Side-chain replacements in a minibinder designed against ribosomal protein uL23

Target, bacterial large ribosomal subunit protein uL23: MNAYDVIKRPVITEKNTFLMDQGQYTFEVDPKSTKHDVKAAVEEIFKVNVLAVNTINVPSKVKLKRRRGGRPIVGRTSSWKKAIVKLAPGQRIEIFEGV

Starting binder, 84 residues: SEEEERRMIRLRLRLGGYVAQQLLRELPPELIPEEVRRAALELIRAVRRLQRDGSPRSMREARRAARRFNRAFRRMLRRHRERQ

Folding the sequences together gives this model.
């Protein structure tokens, strides 16, 4: 699987900014990707050594949306796959390094 | 290989734009220093210009904005860690 097809986008939350300082990075990845696909993609794109990958399937959630007229309508979030990538000690993903 | 390097730089700039957008969208405003907010907005705009025209000038501007954002973002992460 092509590395550009595996890694969809970085994921930033208040909680995971703490993990980034510890060398752990979170990405949304292709649902069909394996841990090996994610490791290879991150190593190719960012030129780092990946020690571990943990994947989590994030299920869809029901959302209530407000519309005019006051009656909520039902929507759903898309399911997606999260990958938490741990780098070798002393390494970090430098999205902007060498830019 | 020079073409591959340019392709990787463009990818990194696009991903950096997503980081900047997610930061502004997902983190509470009180946790985002003004320096980081300004640099994030500059990067987002520069990446959009790069995606539209792809010129060497837009590339240089995006790279500069990315370096400014990275510096501000790294300072923010250090301050959060030190307050833990």
């Amino acid at each position: 699987m092509n590395a550009y097809d595996v890694i969809k986008r970085p994921v930033i939350t208040e909680k995971n900014t703490f993990l980034m300082d510890q060398g752990q990075y979170t990405f949304e990845v292709d649902p069909k990707s394996t841990k090996h696909d994610v490791k290879a993609a991150v190593e190719e794109i960012f030129k780092v050594n990946v020690l571990a990958v943990n994947t989590i399937n994030v299920p869809s959630k029901v959302k209530l949306k407000r519309r005019r007229g006051g009656r909520p309508i039902v929507g759903r979030t898309s399911s997606w796959k999260k990958a938490i990538v741990k780098l070798a000690p002393g390494q970090r993903i430098e999205i902007f390094e060498g830019v | 290989s020079e073409e591959e390097e340019r392709r990787m730089i463009r990818l990194r700039l696009r991903l950096g734009g997503y980081v900047a957008q997610q930061l502004l969208r997902e983190l509470p405003p009180e946790l985002i220093p003004e320096e980081v907010r300004r640099a994030a907005l500059e990067l987002i705009r520069a990446v959009r210009r790069l995606q539209r025209d792809g010129s060497p000038r837009s590339m240089r501007e995006a790279r500069r904005a990315a370096r400014r954002f990275n510096r501000a973002f790294r300072r923010m992460l250090r301050r959060h860690r030190e307050r833990q």

The site on the target includes helical residues (Y4, E14, T17, F18, M20, D21, I45, F46), strand residues (R9, P10, Y25) and loop residues (I7, I12, T13 and the C-terminal stretch from R92 to V99). All structures and binding effects described here are computed, not measured. Each round modifies the current lead and is compared with it. The first lead is the starting binder, which the model cannot place reliably on the target.

Round 1 introduces L11M in the binder's first helix, and predicted binding stays put. Leucine and methionine are both nonpolar and non-aromatic, and neither yields a trustworthy complex, so there are no contacts to compare. The starting binder remains the lead.

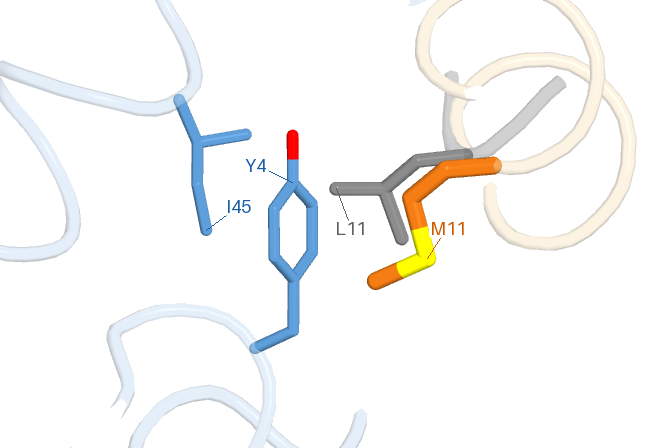
L11M beside target Y4 and I45, with the old side chain in gray, the new one in orange and target residues in blue. These views use one predicted model apiece and draw its polar contacts as dashes; the text follows the consensus of the predictions, so the two can differ.

For round 2, the model suggests that L11F + R74Y leaves affinity far higher than before. A defined complex now appears. Binder F11 nestles among target Y4, I7 and I45, a nonpolar cluster well suited to a phenyl ring. In the third helix, binder Y74 lies against target R92 and hydrogen-bonds to the Y25 side chain and the I93 backbone, making use of both its ring and its hydroxyl. The two aromatics plausibly anchor separate helices, though their shares of the gain are unknown. Both are carried forward.

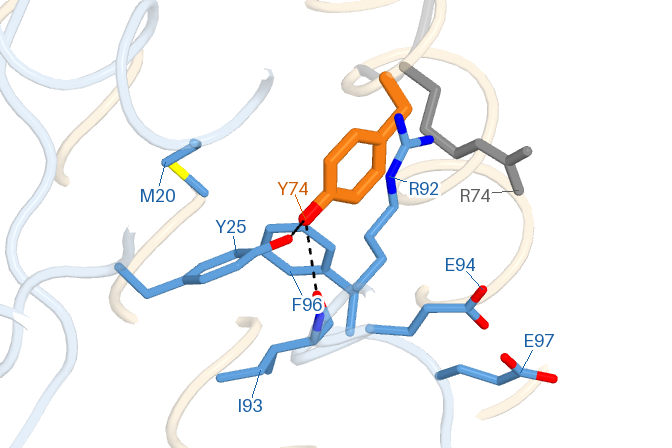
R74Y with target M20, Y25, R92, I93, E94, F96 and E97.

Round 3 evaluates L77V + R81H in the third helix, and the result is predicted to bind about as tightly as the current lead. Valine keeps the leucine's contact with target T17 and also meets D21. Histidine gives up the arginine's salt bridge to target D21, but still touches that residue and adds F18. Elsewhere, binder N70 gains a hydrogen bond to target E94, while binder R12 loses one to the E94 backbone. Gains and losses may cancel, and neither replacement is kept.

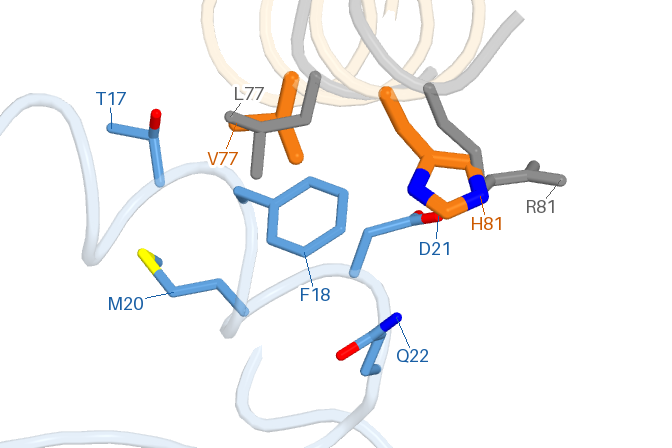
L77V + R81H with target T17, F18, M20, D21 and Q22.

In round 4, the F11Y variant shows poorer predicted binding. Tyrosine still rests against target Y4 and I45, but trades nonpolar contact with I7 for a hydrogen bond to its backbone. Binder R12 also picks up a bond to the target I45 backbone. A likely explanation is that these bonds do not repay the cost of fitting a hydroxyl into a greasy cluster. F11 stays.

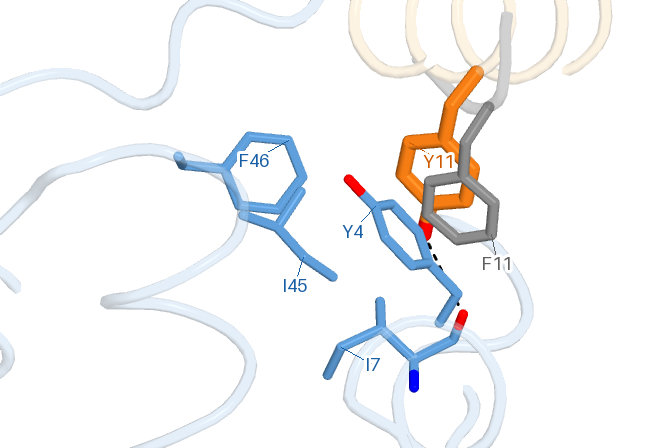
F11Y with target Y4, I7, I45 and F46.

The round 5 variant, R63K in the third helix, is predicted to bind more strongly than the current lead. Arginine lies along target V99 and hydrogen-bonds to its backbone, whereas lysine keeps the positive charge but only grazes E97 and V99. The contacts do not explain the gain. K63 joins the lead.

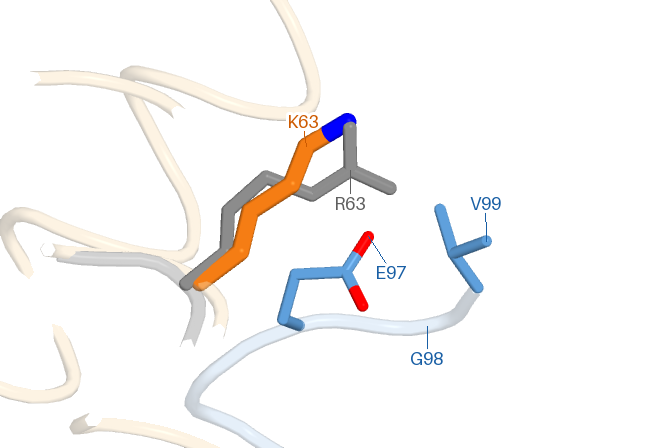
R63K with target E97, G98 and V99.

With F11M + F69H in round 6, predicted binding goes down sharply. The complex is no longer reliably modelled. Methionine removes the ring that sat among target Y4, I7 and I45, and histidine puts a polar group where binder F69 only brushed target F96. Losing F11 is a plausible cause, but F69H could also disturb the binder's own fold, and the two are not separated. Both are discarded.

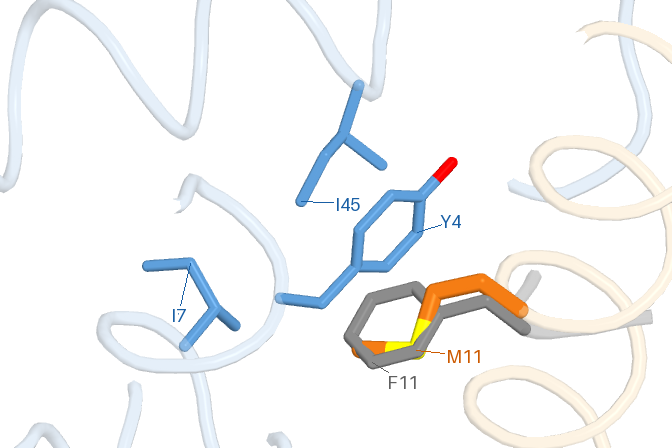
F11M with target Y4, I7 and I45.

In round 7, the model suggests that E26N, in the first helix, raises affinity. Glutamate makes only glancing contact with target I12, while asparagine hydrogen-bonds to that residue's backbone. A short neutral amide can both donate and accept such bonds, and it may also ease repulsion from nearby target E14. New contacts form between binder L27 and target F18, binder L43 and target F96, and binder F73 and target T17. N26 is retained.

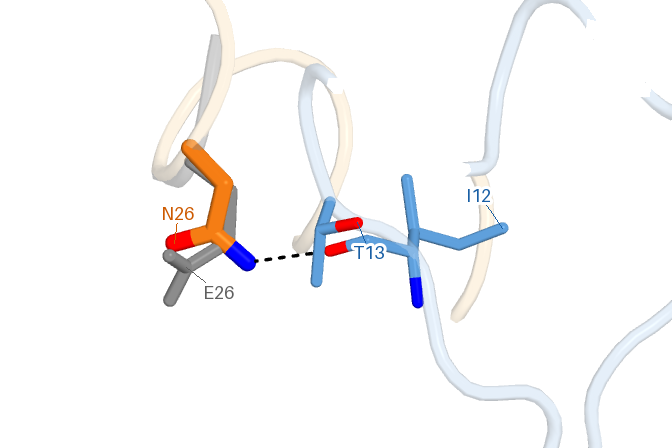
E26N with target I12 and T13.

Round 8 evaluates R12S + L27R, and the result is expected to be a far looser binder than the current lead. No dependable complex remains. Binder R12, in the first helix, had lain against target I45 and bonded to the backbone of E94, I95 and E97, a span that serine is too short to cover. Binder L27, in the following loop, had covered target E14, T17 and F18, where arginine brings a long, charged group. Either change could be responsible, and the lead stands.

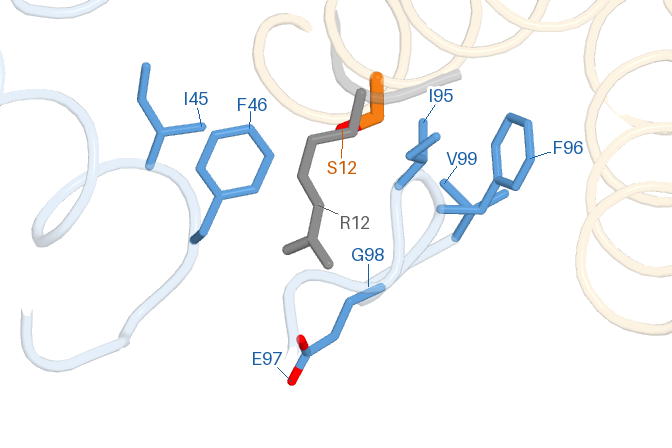
R12S with target I45, F46, I95, F96, E97, G98 and V99.

The K63R + H80Y variant of round 9 shows essentially unchanged predicted binding. The restored arginine forms a salt bridge with target E97 in place of the lysine's contact with V99, and binder R67 also meets E97. In the same helix, tyrosine at 80 leans on target F18 just as histidine does. Since lysine was preferred in round 5, the replacements might offset each other, but this is untested. Neither is adopted.

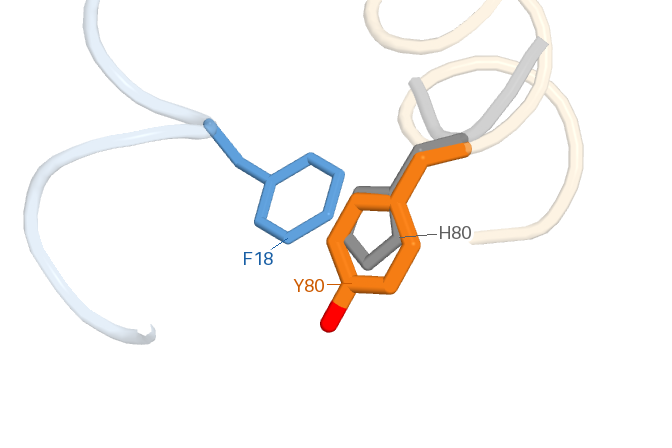
H80Y with target F18.

In round 10, Y18M in the first helix is expected to give stronger binding than the current lead. Both side chains lie across target R9 and P10. With methionine, however, binder Q22 gains hydrogen bonds to the backbone of target P10 and I12, which suggests that the slimmer, more flexible residue lets the helix settle against this stretch. The gain comes even though binder L27 and L77 lose contact with target F18, and binder F73 with target T17. M18 is carried forward.

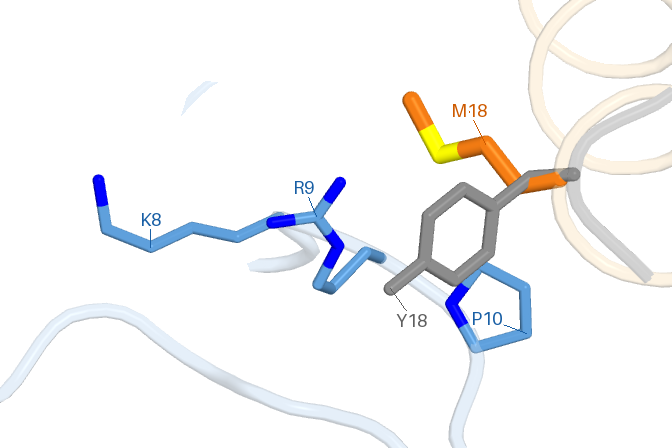
Y18M with target K8, R9 and P10.

Round 11 makes V19I, also in the first helix, and predicted binding holds steady. Isoleucine preserves the contacts with target P10 and I12, and its extra carbon reaches I95. Meanwhile binder M8 parts from target I45, and binder L27 from target T13. Either branched side chain seems to fit this nonpolar surface, and V19 stays.

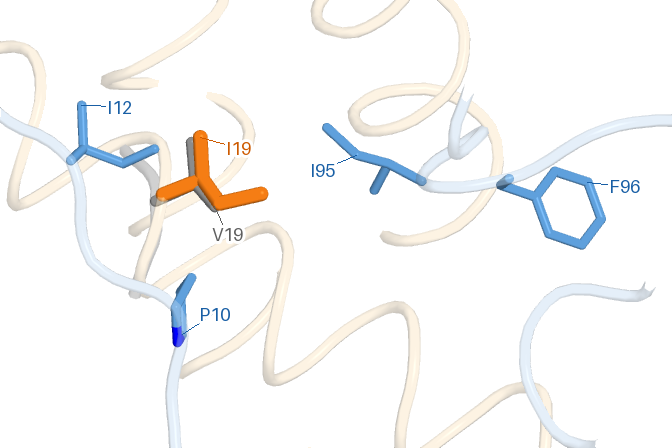
V19I with target P10, I12, I95 and F96.

For round 12, the model suggests that L31K leaves affinity about where it was. This binder loop position exchanges a nonpolar contact with target E14 for a salt bridge to it. Binder Y74 gains contact with target Y25, and binder L27 loses T13. An exposed ion pair competes with water, which may be why it brings no net benefit. L31 is kept.

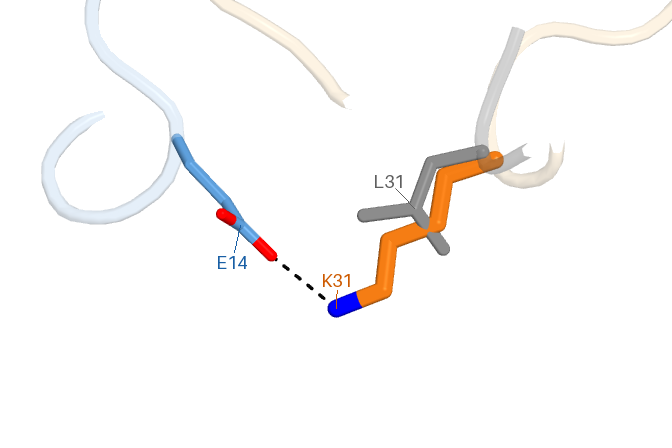
L31K with target E14.

Round 13 evaluates R12K, and the result is predicted to be about as tight a binder as the current lead. Here arginine touches target I45 and F46 and bonds to the E94 backbone. Lysine keeps the I45 contact and bonds instead to the backbone of I45 and E97. Binder M8, L27 and K63 gain contacts with target Y4, F18 and V99, respectively. Either long, positively charged side chain appears able to reach backbone carbonyls here. The lead retains R12.

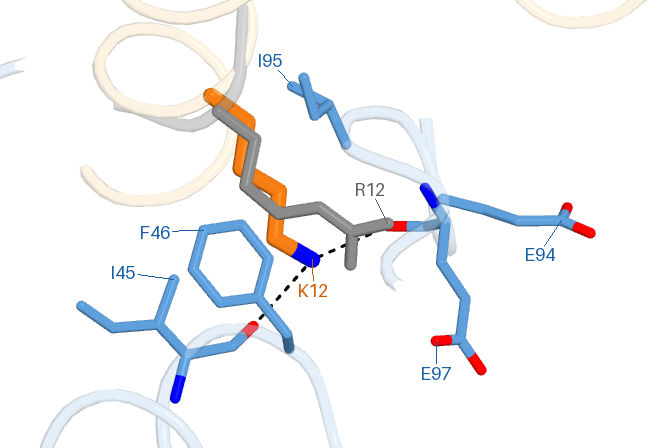
R12K with target I45, F46, E94, I95 and E97.

In round 14, the F11Y + R12Y + N26Q variant shows much poorer predicted binding. The model loses any well-defined complex. F11Y was unfavorable alone, R12Y puts a rigid neutral ring in place of a flexible cation, and N26Q lengthens the amide that bonded to the target I12 backbone. Each could contribute, and none is carried forward.

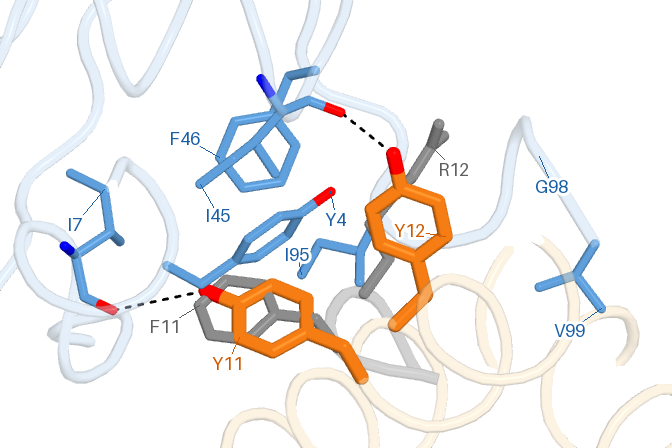
R12Y + F11Y with target Y4, I7, I45, F46, I95, G98 and V99.

The L27V variant of round 15 is expected to bind on par with the current lead. Leucine sits against target T13, E14 and T17, which the shorter valine only skims. Close packing at this loop position therefore seems dispensable. L27 remains.

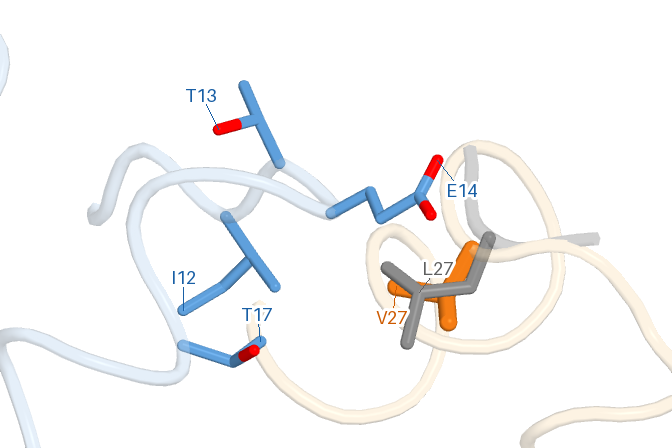
L27V with target I12, T13, E14 and T17.

With R7V + A66G + F73L in round 16, predicted binding goes up. In the first helix, valine keeps the arginine's contact with target Y4 using a compact, uncharged group. In the third, glycine gives up the alanine's faint contact with target F96, and leucine takes over from phenylalanine against target M20. Binder Y74 now also reaches M20, and binder L77 and H80 meet target F18, while binder L27 loses T13. The smaller side chains may let the third helix seat more closely, but none can be credited individually. All three are kept.

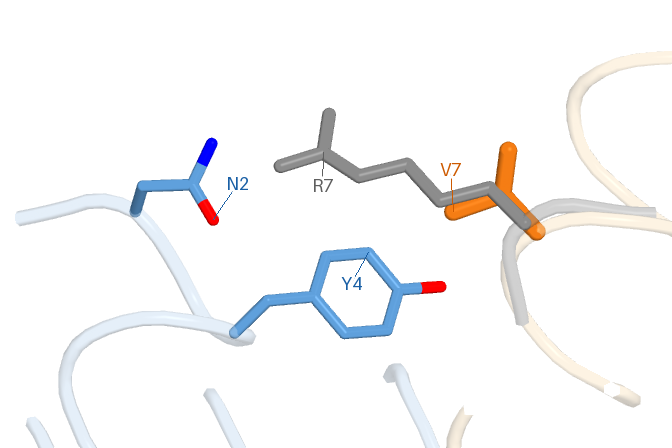
R7V with target N2 and Y4.

This variant is the best design overall. It carries R7V + L11F + Y18M + E26N + R63K + A66G + F73L + R74Y, has a confidently modelled interface, and is predicted to bind far better than the starting binder.

Final binder: SEEEERVMIRFRLRLGGMVAQQLLRNLPPELIPEEVRRAALELIRAVRRLQRDGSPRSMREAKRAGRRFNRALYRMLRRHRERQ

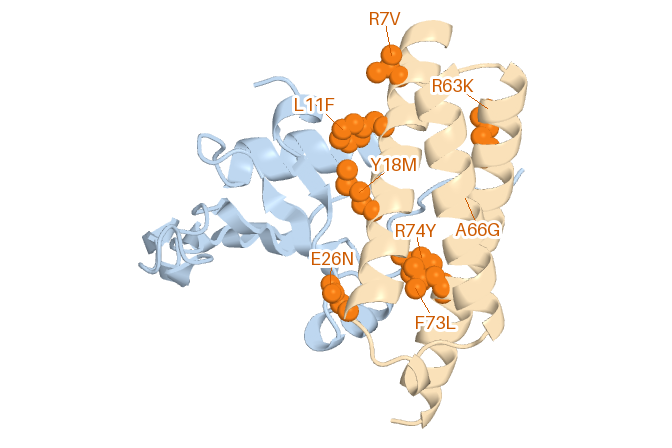
The whole final complex, with the target in pale blue, the binder in pale orange and side chains that differ from the start as orange spheres.

The predictions favor a binder that grips uL23 with its first and third helices. The first should offer phenylalanine at 11 to target Y4, I7 and I45, and arginine or lysine at 12 to the backbone near I45 and the C-terminal stretch. Nonpolar residues at 15, 18, 19 and 23 cover target R9, P10, I12 and F46, with methionine preferred to tyrosine at 18. The amides of binder Q22 and N26 bond to the backbone of that same P10 to I12 segment. On the third helix, the favored arrangement has tyrosine at 74 engaging target Y25, R92 and I93, and leucines at 73 and 77 over the target helix that carries M20. Lysine at 63 is preferred to arginine when changed alone, for reasons that remain unclear.

The predictions argue against a hydroxyl on the ring at binder position 11 and against glutamate at 26. Methionine at 11 and serine or tyrosine at 12 also warrant caution, although their large losses arise only alongside other replacements. Extra bulk at 19 and added salt bridges to target E14 or E97 bring no predicted advantage in the variants tried.